The target is the MoaD/ThiS family protein from Candidatus Bathyarchaeota archaeon, and the binder is a minibinder of 90 residues.

Target sequence: MSVTVKFVGSLRNLTGRGRITLKVDGEKALKEIIDMIIKDFPKTNVLLDPELKNPKPNTLIIVNEKEISVLNGLETIIKDGDEIVFVPVSHGG

Starting binder, which is the first lead: MNKEEAKKAAKEVIGELSDTVIRFLISVVLVGPGIKDKEDQEELKDIAIKLLGYRIEQYDKEIAKDFKELMKSISFKEFVDVLADMLGLN

Modelled complex:
Amino acid sequence: MSVTVKFVGSLRNLTGRGRITLKVDGEKALKEIIDMIIKDFPKTNVLLDPELKNPKPNTLIIVNEKEISVLNGLETIIKDGDEIVFVPVSHGG
Amino acid sequence: MNKEEAKKAAKEVIGELSDTVIRFLISVVLVGPGIKDKEDQEELKDIAIKLLGYRIEQYDKEIAKDFKELMKSISFKEFVDVLADMLGLN
């Protein structure tokens, strides 16, 4: 399956790309997609790694124009043709 | 729809936004004025409009349509000012 990933702000700088296409064998949970991205772009782990378990999430994640809290969070199933947008959120609040 | 109507529509849904979405919107207000690249400005604005528009749409599709059209029509600087007011940051 084919999934479009967009990187916004500092993630664009860390990956050197605004957008990539991932080729994935079958449907995957968003967490698994994130693990694949970190393997390809290890410096993104500070913004993308769910195991860091920061008291506040550091990255806004949008799947097909819906923020993941209205879906299944990191367990959201990613399907063929989906678009995932990662937007770093500055430390605020 | 005018700016005051748009602010009212957004305020009706702010309490339903996730903590991460709220922090993103706050960051647009605080960090946005320092961004000079117009593509970066439009990218942040587009994301913010879609996130707010989706929540408004759950109540009224025509209000959401009018909200998105108005917010897209104003400059990034004006958008940041309107967003700050929606969030109570001014």
């Amino acid at each position: 399956m084919s999934v479009t990933v967009k990187f916004v702000g500092s993630l664009r700088n860390l990956t050197g790309r605004g957008r990539i296409t991932l080729k994935v064998d079958g449907e995957k949970a968003l967490k698994e997609i994130i693990d694949m991205i970190i393997k390809d772009f290890p410096k993104t782990n500070v913004l993308l790694d769910p195991e860091l378990k920061n008291p506040k999430p550091n990255t806004l994640i949008i799947v097909n124009e819906k923020e993941i809290s209205v879906l299944n969070g990191l367990e959201t199933i990613i399907k063929d043709g989906d678009e995932i947008v990662f937007v770093p959120v500055s430390h605020g609040g | 729809m005018n700016k005051e109507e748009a602010k009212k529509a957004a305020k009706e849904v702010i309490g339903e936004l996730s903590d991460t979405v709220i922090r993103f919107l706050i960051s647009v207000v605080l960090v946005g004025p320092g961004i000079k690249d117009k593509e970066d400005q439009e990218e942040l604005k587009d994301i913010a409009i879609k996130l707010l528009g989706y929540r408004i749409e759950q109540y009224d599709k025509e209000i959401a349509k009018d909200f998105k059209e108005l917010m897209k029509s104003i400059s990034f600087k004006e958008f940041v000012d309107v967003l700050a007011d929606m969030l109570g940051l001014n």

Everything below, structures and effects alike, comes from a structural model and not from an experiment, so read each effect as likely but unverified.

The first design carries two mutations in the binder, S18A + E43T. Together they are predicted to be severely damaging, so the starting binder stays the current lead. S18 sits in a loop and H-bonds to the target's E67; A18 only grazes E67 and S69. E43, on helix 3, packs on the target's V8 and forms a salt bridge with its R12. T43 still packs on V8, but it has no charge to offer the arginine. That lost charge pairing is a plausible reason for the drop, although this design alone can't separate the two mutations.

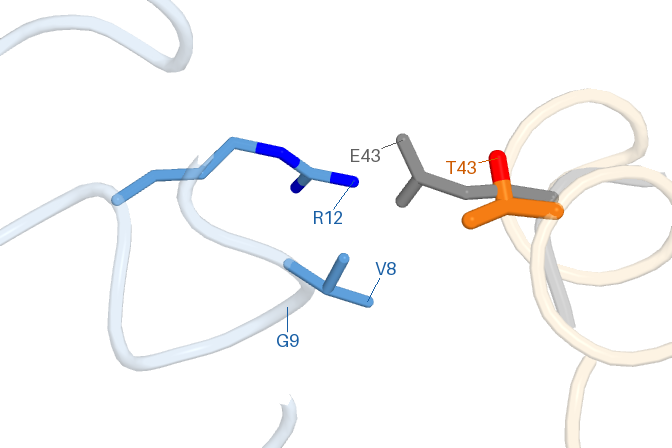
Close-up of E43T with the target's V8, G9 and R12; the old side chain is gray, the new one orange and the target's residues blue. In every panel, a dashed line is a polar contact in that particular model; the discussion ignores those that don't recur across predictions.

Next comes S18T alone, which is expected to hurt, and the lead is unchanged. The contacts don't explain why: T18 keeps the H-bond to the target's E67 and even adds packing on S69. Threonine is a little bulkier than serine, and perhaps this loop position has little use for the extra size.

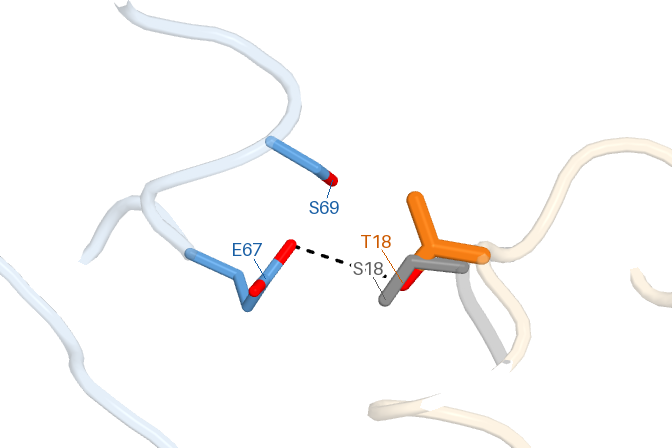
Close-up of S18T with the target's E67 and S69.

S18A by itself is predicted to be tolerated, with roughly no change, and it isn't carried forward. The H-bond to the target's E67 goes, leaving A18 with faint contact to E67 and S69, while the binder's R23 picks up packing on the target's V89. So this H-bond seems dispensable. That also points to E43T, or to its combination with S18A, as the source of the earlier loss.

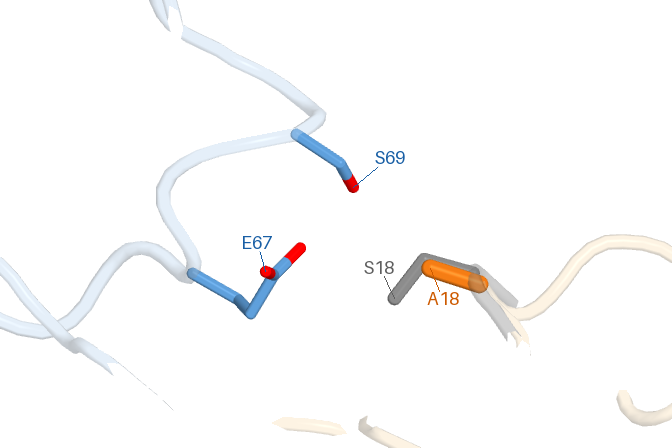
Close-up of S18A with the target's E67 and S69.

R23N + L51A is another double mutation, and it is predicted to be severely damaging; the current lead holds. Before the change, R23 on helix 2 H-bonds to the backbone of the target's P57, and L51 on helix 3 packs on the target's I62. With both altered, the model no longer places either residue at the interface with any confidence. Both new side chains are smaller, so lost reach and lost greasy surface may both matter, but the pair doesn't say which counts more.

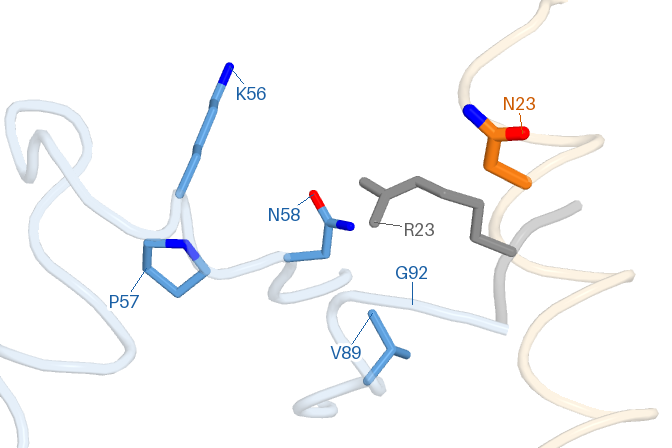
Close-up of R23N with the target's K56, P57, N58, V89 and G92.

L51F keeps the binder's position 51 hydrophobic but makes it larger and aromatic. It is expected to hurt badly, and the lead stays put. L51 packs on the target's I62, whereas F51 has no reliably modelled placement against the target. The likely reading is that the ring is too big for the space leucine fills.

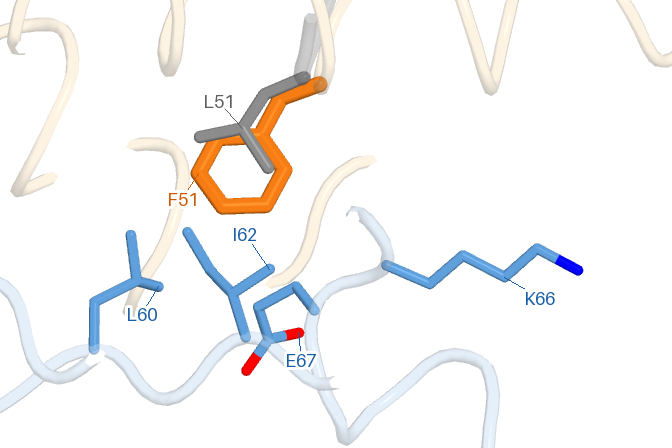
Close-up of L51F with the target's L60, I62, K66 and E67.

D40Q swaps a charged helix 3 residue for a neutral one of similar character. It is predicted to be neutral overall, so the current lead remains. D40 forms a salt bridge with the target's R12, and Q40 has no lasting contact with the target. Since E43 also pairs with R12 in the lead, it may cover for the missing charge.

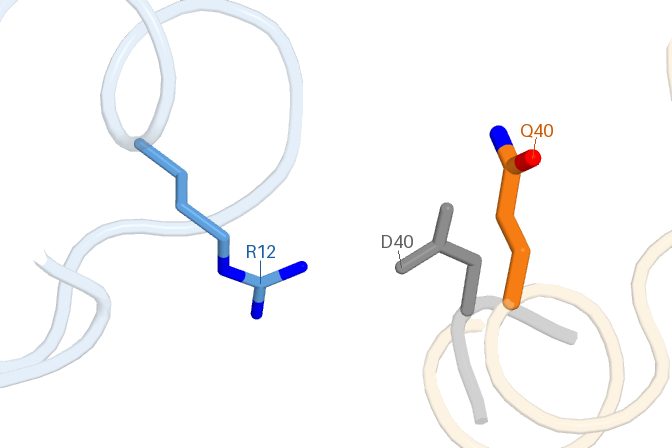
Close-up of D40Q with the target's R12.

S27Q lengthens a polar side chain on helix 2 of the binder. It is predicted to be advantageous, and it becomes part of the new lead. S27 hardly reaches the target's S90. Q27 H-bonds to the backbone of the target's P88 and S90, and to S90 itself. A longer side chain with an amide suits a stretch of exposed polar backbone, which probably accounts for the gain.

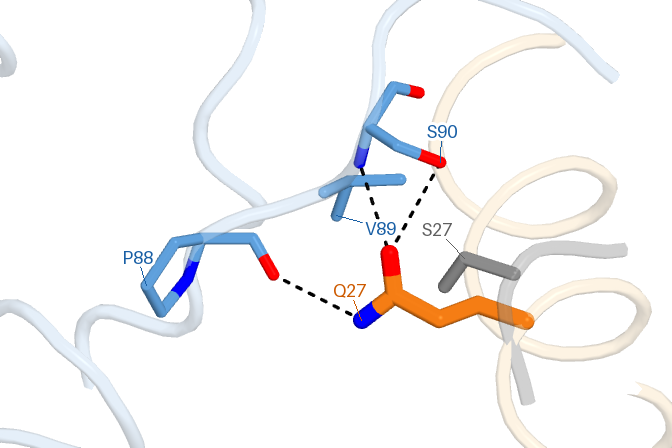
Close-up of S27Q with the target's P88, V89 and S90.

T20I + I63L, built on that lead, is expected to help, and both mutations are carried forward. On helix 2, T20 packs only on the target's L60, while I20 packs on N58, T59, L60, E67 and V89. F24 of the binder also gains packing on V89. Residue 63, on helix 4, has no steady contact with the target before or after. The larger greasy side chain at position 20 is the visible change at the interface, but the two mutations are never tried apart, so the credit stays shared.

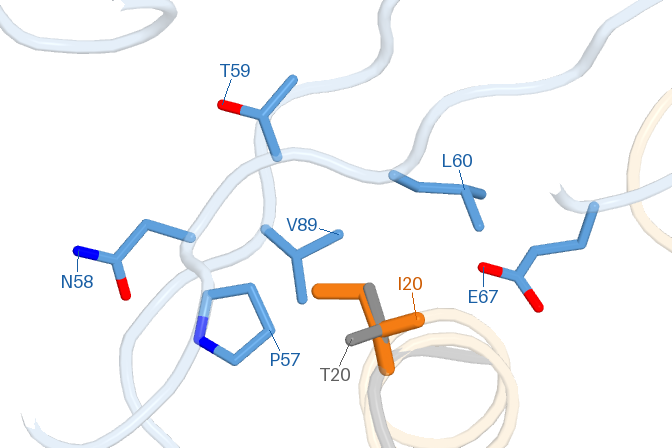
Close-up of T20I with the target's P57, N58, T59, L60, E67 and V89.

D19E keeps the negative charge at the start of helix 2 and adds length. It is predicted to be tolerated, with no real change, and the current lead stands. Both D19 and E19 make only glancing contact with the target's K56, and I20 loses its packing on N58. A residue that contributes so little has little to lose.

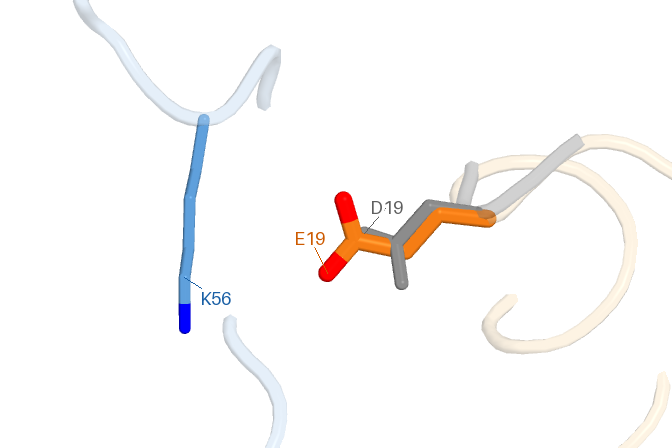
Close-up of D19E with the target's K56.

L51F gets a second test, now in the improved lead. Again it is predicted to be severely damaging, and it is dropped. This time F51 is placed clearly, packing on the target's L60, I62 and E67, where L51 packs on I62 alone. Y54 of the binder loses its packing on V70. More contacts at one residue therefore don't rescue the design; a bulky ring may disturb the fit around it.

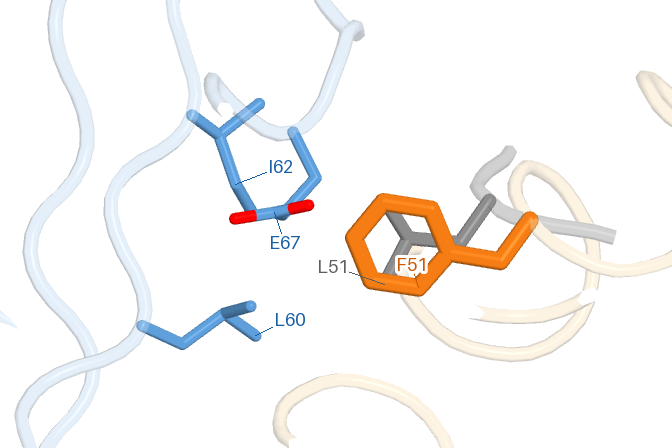
Close-up of L51F in the improved lead with the target's L60, I62 and E67.

L51N tests a polar side chain at the same place. It is expected to hurt badly, leaving the lead as it was. N51 merely skims the target's I62 and E67, and although the binder's I47 now packs on I62, that doesn't make up for it. Asparagine is a poor partner for the greasy surface of isoleucine, which fits the large loss.

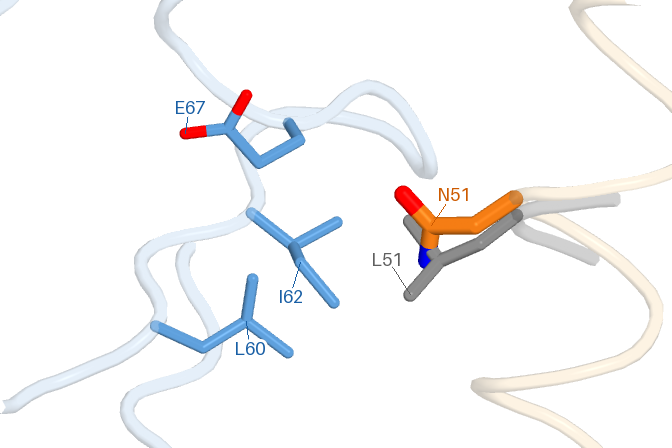
Close-up of L51N with the target's L60, I62 and E67.

D40E preserves the charge of D40 but extends the side chain. The predicted effect is close to nil, and the lead doesn't change. The salt bridge with the target's R12 disappears, and E40 just brushes G9. As with D40Q, losing this bridge costs little in the model, perhaps because E43 still pairs with R12.

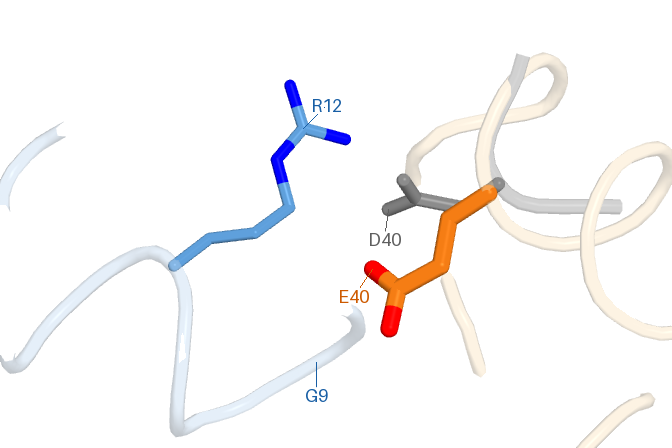
Close-up of D40E with the target's G9 and R12.

F24E puts a negative charge on helix 2 in place of an aromatic ring. It is predicted to be severely damaging, so F24 stays. In the lead, F24 packs on the target's L60, V87 and V89; E24 has no dependable modelled position there. A charged side chain gains nothing from a patch of leucine and valines, and burying it there is costly.

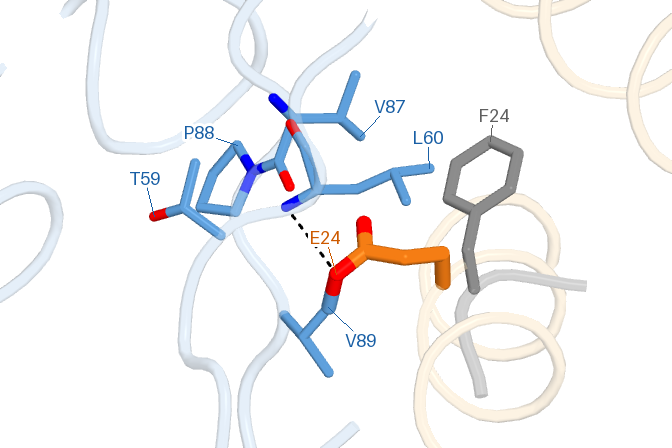
Close-up of F24E with the target's T59, L60, V87, P88 and V89.

I20F replaces the isoleucine of the lead with a larger aromatic residue. It is expected to hurt badly and is discarded. I20 packs on the target's N58, T59, L60, E67 and V89, while F20 packs only on P57 and L60. Being hydrophobic isn't enough here; the flat ring seems to match this surface less well than the compact, branched isoleucine.

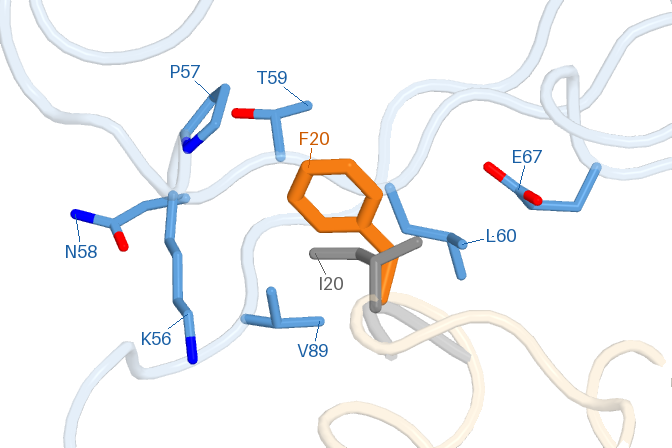
Close-up of I20F with the target's K56, P57, N58, T59, L60, E67 and V89.

D19P removes the charge and introduces a rigid residue at the start of helix 2. It is predicted to be tolerated, no better and no worse, and the current lead is kept. The faint touch on the target's K56 vanishes, while L51 gains packing on E67. Proline is often accepted at the beginning of a helix, which may be why it does no harm.

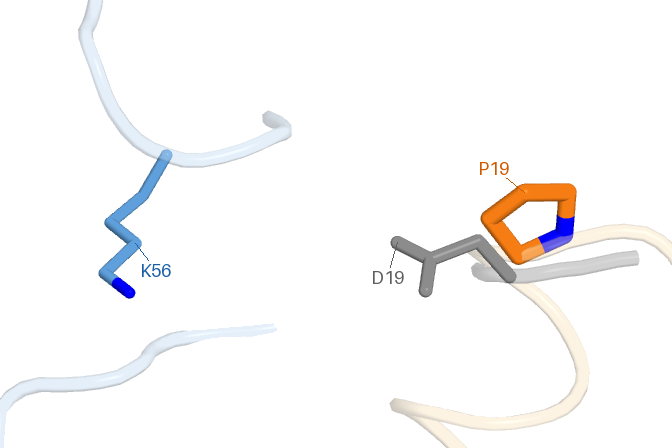
Close-up of D19P with the target's K56.

S18F places a large aromatic ring in the binder's loop. It is predicted to be damaging, and the lead is retained. The H-bond to the target's E67 is replaced by packing on S69 and V70. Because S18A also gives up that H-bond at no real cost, the bond's loss is unlikely to be the whole story; the added bulk is a better suspect.

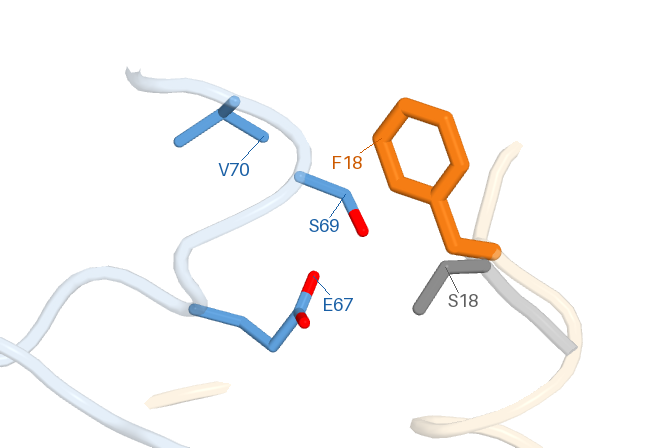
Close-up of S18F with the target's E67, S69 and V70.

R55H changes a helix 3 residue at the edge of the interface. It is expected to help, and H55 enters the new lead. The contacts give no clear reason: both R55 and H55 barely reach the target's V70. L51 does gain packing on E67, but the same gain appears with D19P, which brings no improvement.

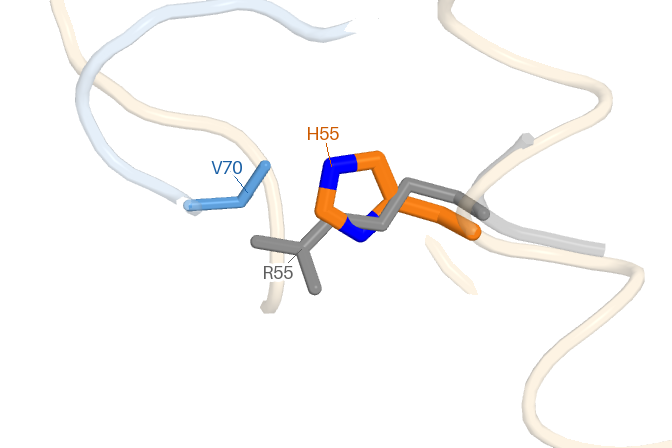
Close-up of R55H with the target's V70.

V21F + D40Q is predicted to be neutral as a pair, so neither mutation is kept. V21, on helix 2, packs on the target's E67, while F21 only touches L60 lightly. D40 trades its salt bridge with R12 for a brush against G9. Nearby, L51 gains packing on K66, I20 loses E67 and R23 loses K56. These small gains and losses may roughly cancel.

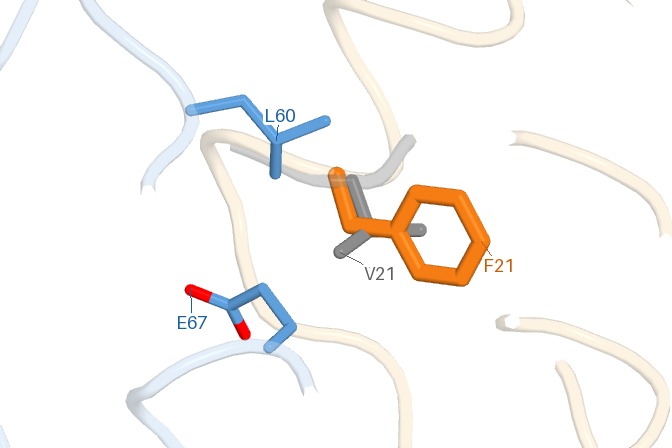
Close-up of V21F with the target's L60 and E67.

D66E, on helix 4 of the binder, is predicted to make no real difference, and the lead stays as it is. Neither D66 nor E66 has a steady contact with the target. Keeping the same charge at a site away from the interface gives little reason for a change.

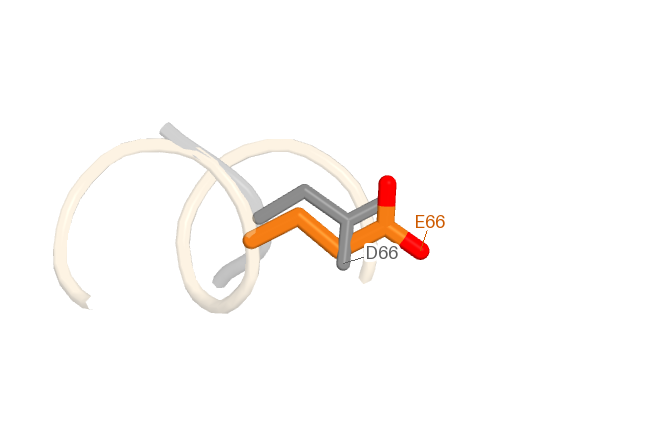
Close-up of D66E, with no target residue near enough to be drawn.

The best design overall is therefore the starting binder with T20I, S27Q, R55H and I63L, and it is predicted to be far better than the start: MNKEEAKKAAKEVIGELSDIVIRFLIQVVLVGPGIKDKEDQEELKDIAIKLLGYHIEQYDKELAKDFKELMKSISFKEFVDVLADMLGLN

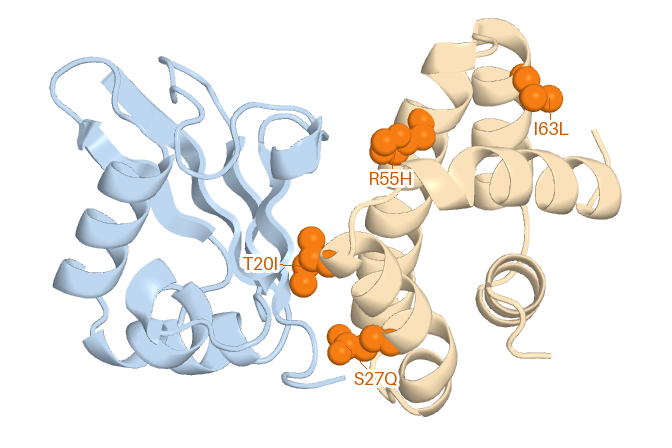
The whole complex, with the target pale blue, the binder pale orange and the side chains that differ from the start shown as orange spheres.

What do the predictions favor against this target? Above all, a well-fitted greasy core. Position 51 wants leucine: phenylalanine and asparagine both fail badly, and alanine fails in a pair with R23N. Position 24 wants a hydrophobic residue such as phenylalanine against the target's L60, V87 and V89, and no negative charge. Position 20 favors isoleucine over phenylalanine, though its advantage over threonine was seen only alongside I63L.

Around that core, polar groups should match what they face. A long amide at position 27 suits the backbone at P88 and S90. An acid at position 43 appears valuable opposite R12, though its loss was tested only together with S18A, while the acid at position 40 looks replaceable. K50 opposite E65 and R23 near P57 look sensible to keep, but K50 was never varied and R23 never on its own.

At position 18, stay small: serine and alanine do equally well, while threonine and phenylalanine are worse. Position 19 is permissive. The benefit of H55 is best taken as an observation without a clear cause. And count contacts with caution, since F51 and T18 both gain some and still lose ground.